A minibinder on the surface of a DNA-binding response regulator

The surface covered by the binder centred on one helix of the target, a DNA-binding response regulator. Valine, isoleucine, leucine and methionine side chains surrounded a glycine there, and neighbouring loops and the start of another helix bordered the patch. The 63-residue minibinder lay across it with two helices.

Target sequence: MRVIIADDHPVVRIGLRMLIDLSKTCVVVGEAEGPDSLSSLLSTTPCDLLVTDFSMPGNLQVDGLKMLSMVRRRYPSTAIILVTMFANVTTLRAAFAQGVMAIIAKGSSAKELPMAIKSVSEGQRFVSESLRATLVQADAEAQSSSPALSAKEHEVVRMLASGMTVSEIAGFFKRSVSTISKQKSMAMQRLGISTDVDLFAYARDNGMVH

Starting binder sequence: MTPAQRLEMREFKRINLGMLRNFSEVALQAGADRTAREFQRLFRVEFKRLKKELLERFERENQ

A model of the two together, with the target as the first chain:
């Protein structure tokens, strides 16, 4: 299998290349560090598998889901494995809906990438063990009630990710600090996110931060 | 560094050094000791370069 690796972190690409070279069944035929260089590389280099980060710096008008849609449309015979630092239920479902075959957390990619490649080569989907637990939890909660983020929760997440404190956001909306703090907590719970760093990464991955 | 920059640096280190350990373990478990050592060398060179770039970005943001 001919593989292209796309990630803006060279250390990730070094590790992924090592794993693919050890497999002896795959060969890396190119590497890209951003959406523009990936697009150029795909247009000139045939590949069977794209191993890509969900969000790469580059054209800020293109989000990760748009990039996936473009690759699926233009290169329908190329399978996609996402390797991402953070993933939430909404992002996981959207990526699978775009036709992504596997989604792997970066922290477990050393052990899971070979498994994902095997599954994808057999026409099977793969998801990291940690991310699978998140999907199972969200399915249980969805059967009980609550939908995606409200418009207000979405705006609170955007403002937090742009560097505003809960207190500043509360002042902006003329609301109590406790109200904004509760909205942040509810948004994090709905997204399956437990830390502020993960929340900031979610916002970046979903085009909510400039 | 601001509190946000300190958090970003801490997560950068945690994620990258975790990857160094995990990828090295896979190569060593496969009996590829030379491959593991070469990977570690290349990884550490790139990690130092990226850390330096991150610190330089923080300095520009603080001007």
């Amino acid at each position: 299998m001919r593989v292209i690796i796309a990630d803006d972190h060279p250390v990730v690409r070094i590790g992924l290349r090592m794993l693919i070279d050890l497999s002896k069944t795959c060969v890396v035929v190119g590497e890209a560090e951003g959406p523009d260089s990936l697009s150029s590389l795909l247009s000139t280099t045939p590949c069977d598998l794209l191993v890509t980060d969900f969000s790469m710096p580059g054209n800020l008008q293109v989000d990760g889901l748009k990039m996936l849609s473009m690759v699926r449309r233009r290169y329908p015979s190329t399978a996609i494995i996402l390797v991402t630092m953070f993933a939430n239920v909404t992002t996981l479902r959207a990526a699978f809906a775009q036709g992504v075959m596997a989604i792997i957390a970066k922290g477990s990619s050393a052990k899971e990438l070979p498994m994902a490649i095997k599954s994808v080569s057999e026409g099977q989907r793969f998801v990291s063990e940690s991310l699978r637990a998140t999907l199972v939890q969200a399915d249980a909660e969805a059967q009980s009630s609550s939908p995606a983020l409200s418009a207000k929760e979405h705006e609170v997440v955007r403002m937090l990710a742009s560097g505003m404190t809960v207190s500043e956001i509360a002042g902006f909306f003329k609301r109590s600090v406790s109200t904004i703090s509760k909205q942040k907590s509810m948004a994090m719970q709905r997204l399956g996110i437990s830390t502020d760093v993960d929340l900031f990464a979610y916002a970046r991955d979903n085009g909510m931060v400039h | 560094m601001t509190p946000a920059q300190r958090l970003e640096m801490r997560e950068f280190k945690r994620i990258n050094l975790g990857m160094l350990r995990n990828f090295s373990e896979v190569a060593l478990q496969a009996g590829a000791d030379r491959t593991a050592r070469e990977f570690q060398r290349l990884f550490r060179v790139e990690f130092k370069r990226l850390k330096k770039e991150l610190l330089e970005r923080f300095e520009r943001e603080n001007q």

All structures and effects on binding described here were predicted rather than measured, and may be mistaken. Each candidate was made from, and compared with, the best design up to that point, called the working design.

1. With Phe23→Leu, in the binder's first helix, computed binding went down. The phenylalanine had lain over target Gly15, among Leu16, Met18, Leu19 and Ala110, whereas the leucine variant could not be placed reliably. A glycine leaves a hollow on a helix surface, which a broad ring probably covered better than a smaller, branched side chain.

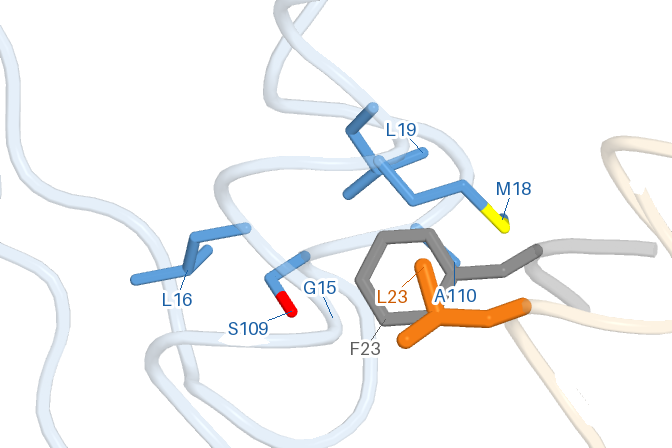
Binder Phe23→Leu near target Gly15, Leu16, Met18, Leu19 and Ala110, with the old side chain gray, the new one orange and target residues blue. Dashes in these pictures mark polar contacts in a single prediction; only those that persist from model to model count as bonds in the text.

2. Ala27→Phe, one turn along the same helix, was predicted to stabilize the complex greatly. Alanine had reached only target Met18, but the ring spanned Met18, Leu19 and Leu22. The binder shifted, bringing its Ala32 against target Leu22 and its Glu38 against Met18, while its Phe23 left Met18 and its Val26 left Leu19. Burying more of this nonpolar patch probably outweighed those losses. The candidate became the working design.

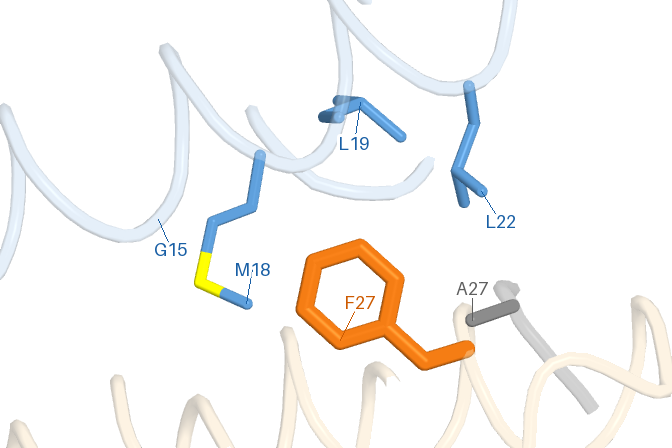
Binder Ala27→Phe beside target Gly15, Met18, Leu19 and Leu22.

3. Phe43→His and Arg57→Glu, both in the second helix, sent computed binding far down. Phe43 had rested on target Val11, while histidine found no lasting partner; position 57 had none before or after. The binder moved, gaining contacts with target His9, Met85 and Lys106 and losing some with Ile14, Met18 and Leu22. The more polar ring at 43 was the likelier cause, although neither mutation was tested alone.

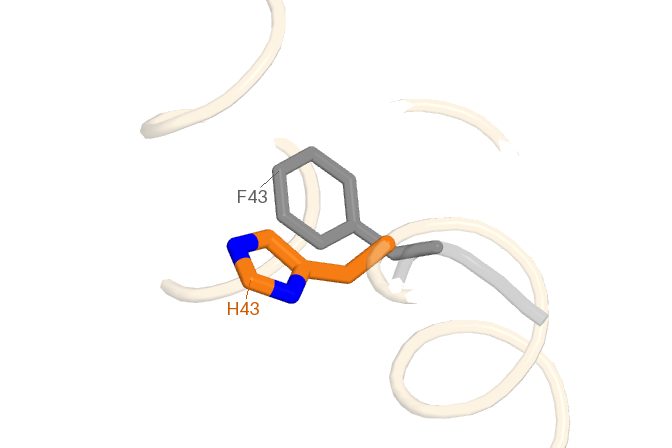
Binder Phe43→His, with the old binder laid onto the new pose and no target residue near enough to draw.

4. Together, Glu8→His, Asn22→Leu and Glu38→Met were predicted to destabilize the complex severely. Binder position 8 stayed out of steady contact, and position 38 remained against target Met18. Asn22 had formed a hydrogen bond to the backbone of target Gly107, which leucine could touch but not bond with. Losing that polar link was a plausible cause, though the other mutations may have contributed.

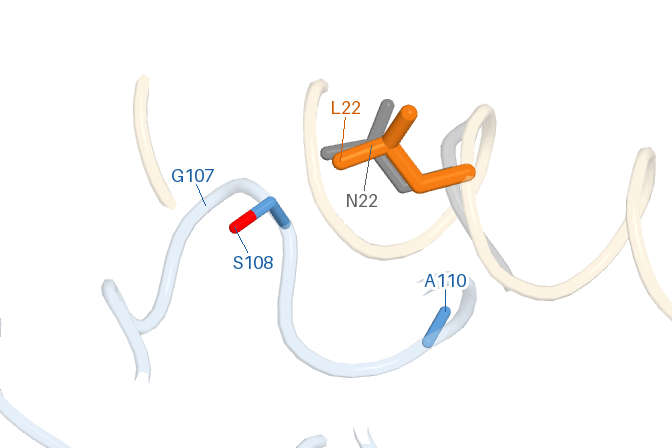
Binder Asn22→Leu next to target Gly107, Ser108 and Ala110.

5. Computed binding fell steeply with Phe27→Asp. The ring had covered target Met18, Leu19 and Leu22, and without it no dependable arrangement of the complex emerged. Aspartate is short and charged, so it would presumably cover little of this patch and gain nothing in return for shedding its water.

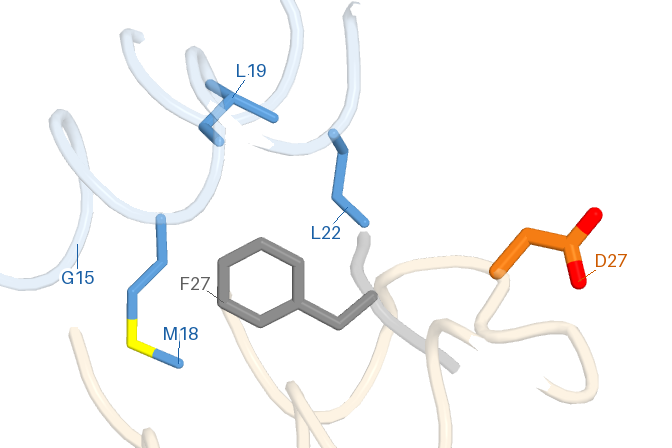
Binder Phe27→Asp, laid onto the earlier pose, with target Gly15, Met18, Leu19 and Leu22.

6. Ile15→Val, in the first helix, left computed binding about the same. Both side chains only grazed target Met85, so removing one carbon apparently cost little. Binder Glu46 picked up a contact with target Pro10, to no evident benefit, and the working design kept its isoleucine.

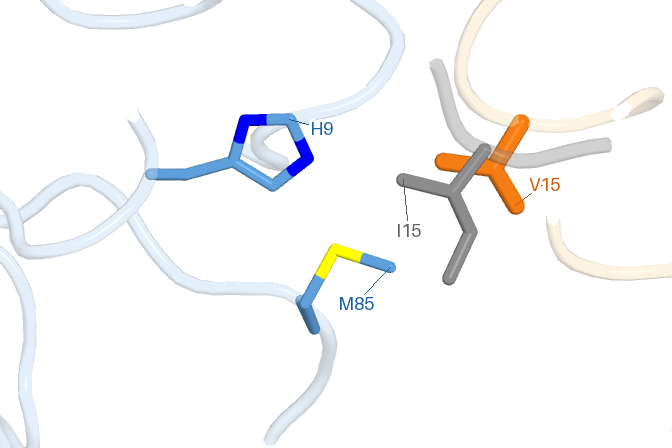
Binder Ile15→Val near target His9 and Met85.

7. A large destabilization of the complex was predicted for Phe39→Glu. From the second helix, Phe39 had covered target Ile14, Gly15 and Met18, approaching the same glycine as binder Phe23. The glutamate variant had no well-defined position on the target, consistent with the cost of putting a carboxylate in the nonpolar middle of an interface.

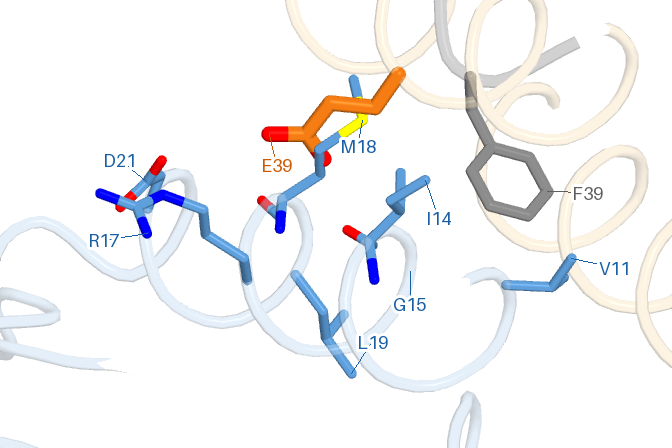
Binder Phe39→Glu, laid onto the earlier pose, with target residues including Ile14, Gly15 and Met18.

8. When Glu8→Met, Glu38→His and Glu46→Gln were combined, computed binding went down. Binder position 8 again had no regular partner, and His38 met target Met18 as glutamate had. At position 46 the contact moved from target Ile14 to Pro10. Three negative charges were also removed, but the modest changes in contact did not explain the result.

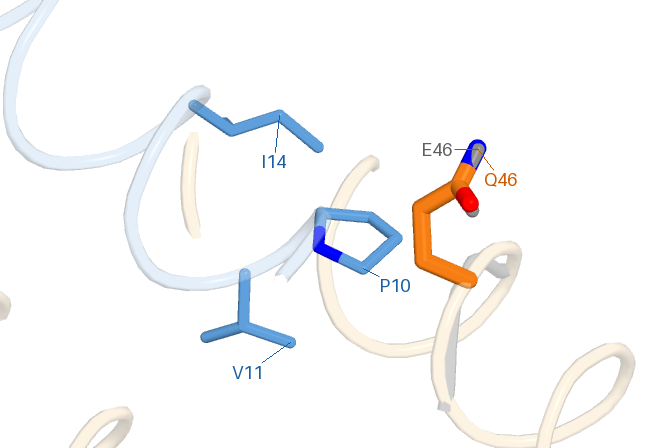
Binder Glu46→Gln beside target Pro10, Val11 and Ile14.

9. The candidate carrying Phe23→Ser, Leu42→Tyr and Leu50→Ile showed a sharp drop in computed binding. In the working design, Phe23 had touched target Gly15, Leu16, Leu19 and Ala110, while Leu42 met target Ile14 and Leu50 met Pro10. The variant's placement was too uncertain to assign contacts. Small, polar serine at 23 was a natural suspect, given the first candidate, but its share could not be separated.

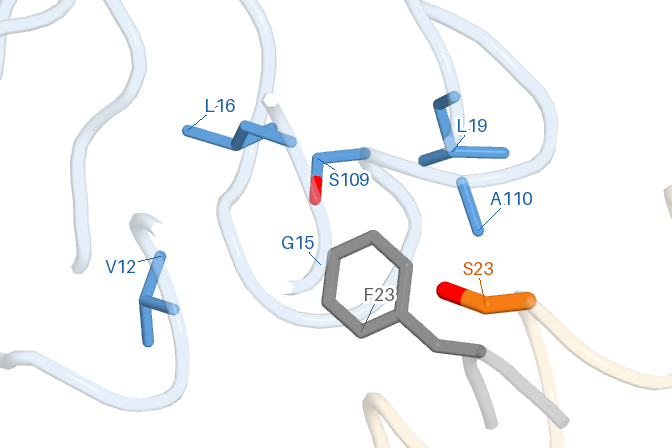
Binder Phe23→Ser among target Val12, Gly15, Leu16, Leu19 and Ala110.

10. Pairing Phe23→Ile with Phe39→Pro was predicted to destabilize the complex strongly. Both rings around target Gly15 were removed at once, and no convincing bound arrangement remained. Isoleucine lacks the flat face of phenylalanine, and proline tends to disrupt a helix, so packing and backbone shape may both have suffered.

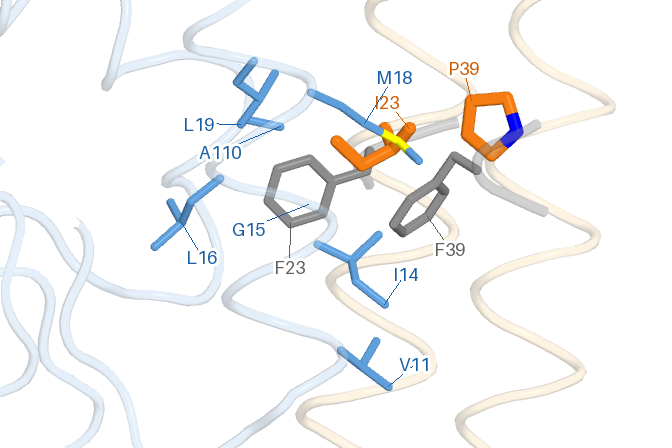
Binder Phe23→Ile and Phe39→Pro with target residues including Ile14, Gly15, Leu16, Met18 and Leu19.

11. Computed binding went up with Glu8→Thr, Met19→Thr and Glu38→Leu. Binder Met19 had touched target Val12 and Lys106, whereas threonine touched Val11 and Val12; binder Phe39 also gained Val11. Position 8 still made no steady contact. Leu38 kept the contact with target Met18 and offered it a wholly nonpolar partner, a reasonable but unisolated source of the gain. All three mutations entered the working design.

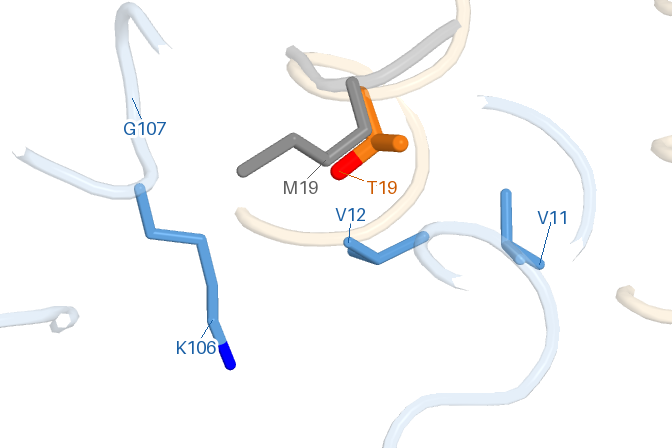
Binder Met19→Thr near target Val11, Val12, Lys106 and Gly107.

12. Ile15→Phe was predicted to stabilize the complex. Where isoleucine had reached only target Met85, phenylalanine also met His9, Val12 and Lys106. The larger ring appeared to fill space between the target helix and its neighbouring loops. That would also explain why valine and isoleucine had been interchangeable, since both were too short to span it. Phe15 was carried forward.

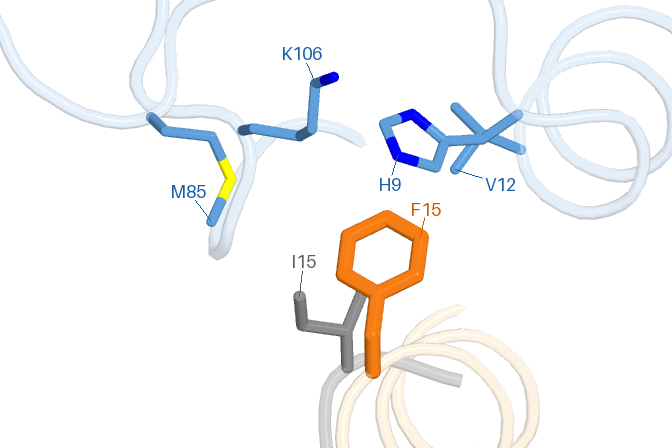
Binder Ile15→Phe among target His9, Val12, Met85 and Lys106.

13. Thr19→Phe, Phe39→Thr and Leu42→Thr together brought computed binding down heavily. The original residues had covered target Val11, Val12, Ile14, Gly15 and Met18 between them, and the variant could not be positioned with confidence. Two small threonines probably left the area around Ile14 poorly covered, while the ring at 19 may have crowded its neighbours; these effects could not be told apart.

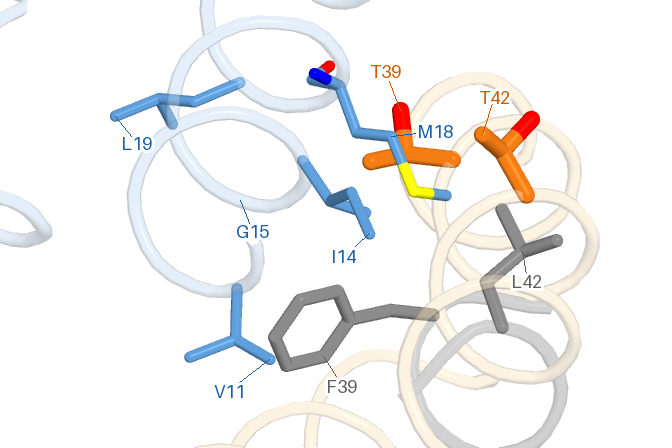
Binder Phe39→Thr and Leu42→Thr, laid onto the earlier pose, with target Val11, Ile14, Gly15, Met18 and Leu19.

14. For Phe43→Trp, the prediction was a greatly destabilized complex. Phenylalanine had sat against target Val11, but tryptophan gave no trustworthy binding geometry. As the candidate containing histidine here had also fared badly, an aromatic ring alone seemed insufficient. The size and wholly nonpolar character of phenylalanine may both have mattered.

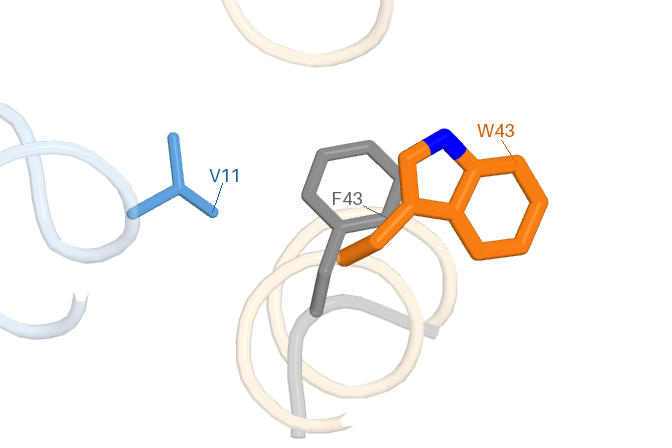
Binder Phe43→Trp, laid onto the earlier pose, beside target Val11.

15. Phe23→Met lowered computed binding by a wide margin. The ring's fit against target Gly15, Leu16, Leu19 and Ala110 gave way to an uncertain placement of the whole binder. Methionine, like the leucine tried earlier, is hydrophobic, which suggested that this hollow called for a flat, rigid shape as well as a nonpolar surface.

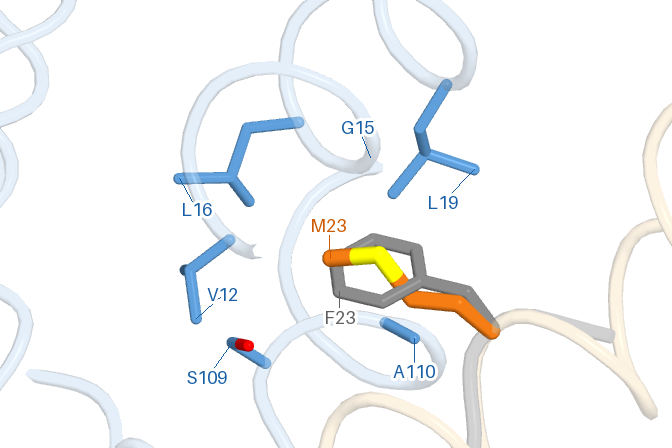
Binder Phe23→Met among target Val12, Gly15, Leu16, Leu19 and Ala110.

16. In the first helix, Asn16→Leu was predicted to destabilize the complex severely. Asparagine and leucine each merely brushed target Val11, and the only contact lost was between binder Thr19 and target Val12. So small a difference did not account for so large an effect.

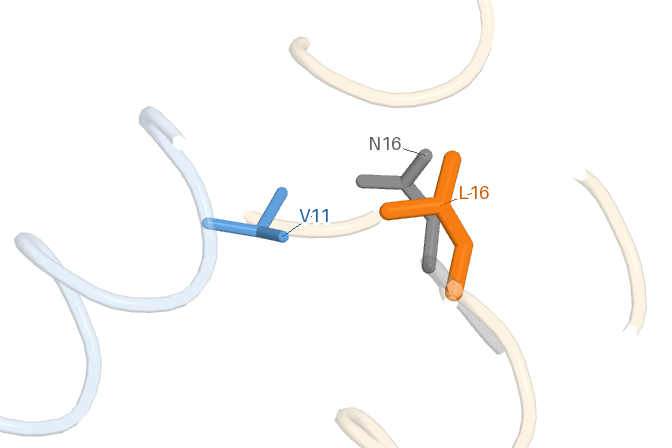
Binder Asn16→Leu next to target Val11.

17. With Phe27→Trp, computed binding went far down. Phenylalanine had fitted against target Met18, Leu19 and Leu22, whereas the tryptophan variant found no clear seat on the target. Read alongside alanine and aspartate, this suggested a site that rewarded nonpolar bulk up to a limit, which the double ring exceeded.

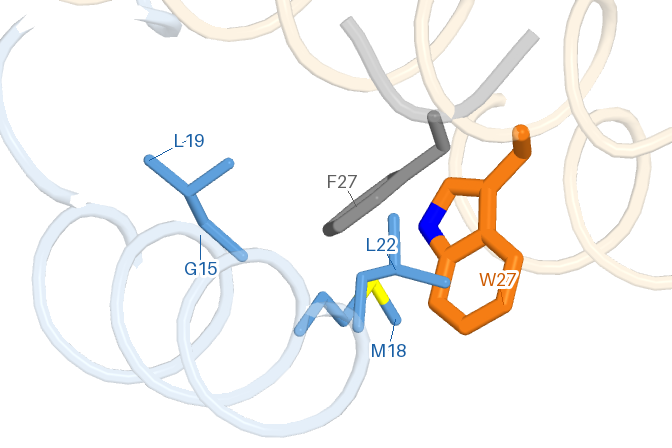
Binder Phe27→Trp beside target Gly15, Met18, Leu19 and Leu22.

18. Thr19→Met combined with Glu46→Thr raised computed binding. The restored methionine touched target Val12 but not Val11, Thr46 kept the contact with target Ile14, and binder Phe23 lost target Leu19. An uncharged threonine may have suited Ile14 better than glutamate, though the contacts did not settle the cause. Since opposite exchanges at position 19 had each appeared in an improved candidate, neither residue could be credited there. Both mutations were kept.

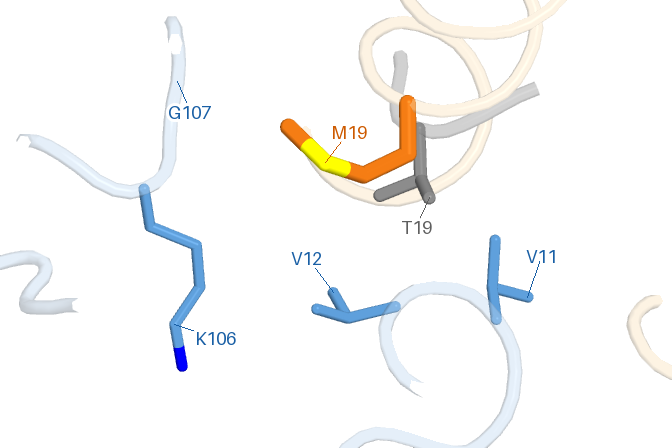
Binder Thr19→Met near target Val11, Val12, Lys106 and Gly107.

Candidate 18 was the best design overall, with computed binding far above that of the start and a confidently predicted interface. It differed from the starting binder by Glu8→Thr, Ile15→Phe, Ala27→Phe, Glu38→Leu and Glu46→Thr.

Final binder sequence: MTPAQRLTMREFKRFNLGMLRNFSEVFLQAGADRTARLFQRLFRVTFKRLKKELLERFERENQ

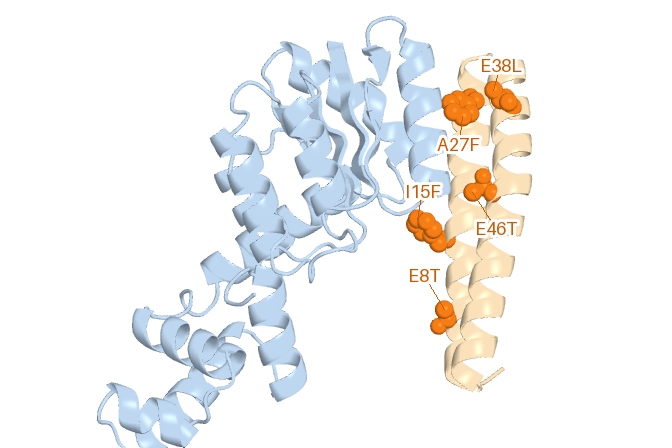
The whole final complex, with the target pale blue, the binder pale orange and the side chains that differ from the start as orange spheres.

The predictions favored a binder that lined the target's nonpolar helix with phenylalanines. Binder Phe23 and Phe39 flanked target Gly15, Phe27 covered Met18, Leu19 and Leu22, Phe43 rested on Val11, and Phe15 bridged Val12 and the loop residues His9, Met85 and Lys106. Each of these five rings was supported by at least one single-mutation comparison.

Around them, the favored design had Asn22 hydrogen-bonded to the backbone of target Gly107, Leu38 against target Met18, and Leu42 and Thr46 against target Ile14, with either methionine or threonine accommodated at binder position 19. These preferences were less certain because the positions changed only in combinations. Binder Asn16 was preferred to leucine for reasons that remained unclear.

The predictions argued against acidic residues at binder positions 27 and 39, non-aromatic replacements at 23, and tryptophan at 27 or 43. Added bulk or hydrophobicity was not enough in itself: computed binding was best with single, flat, nonpolar rings at the central positions and the polar link to the target's loop left in place.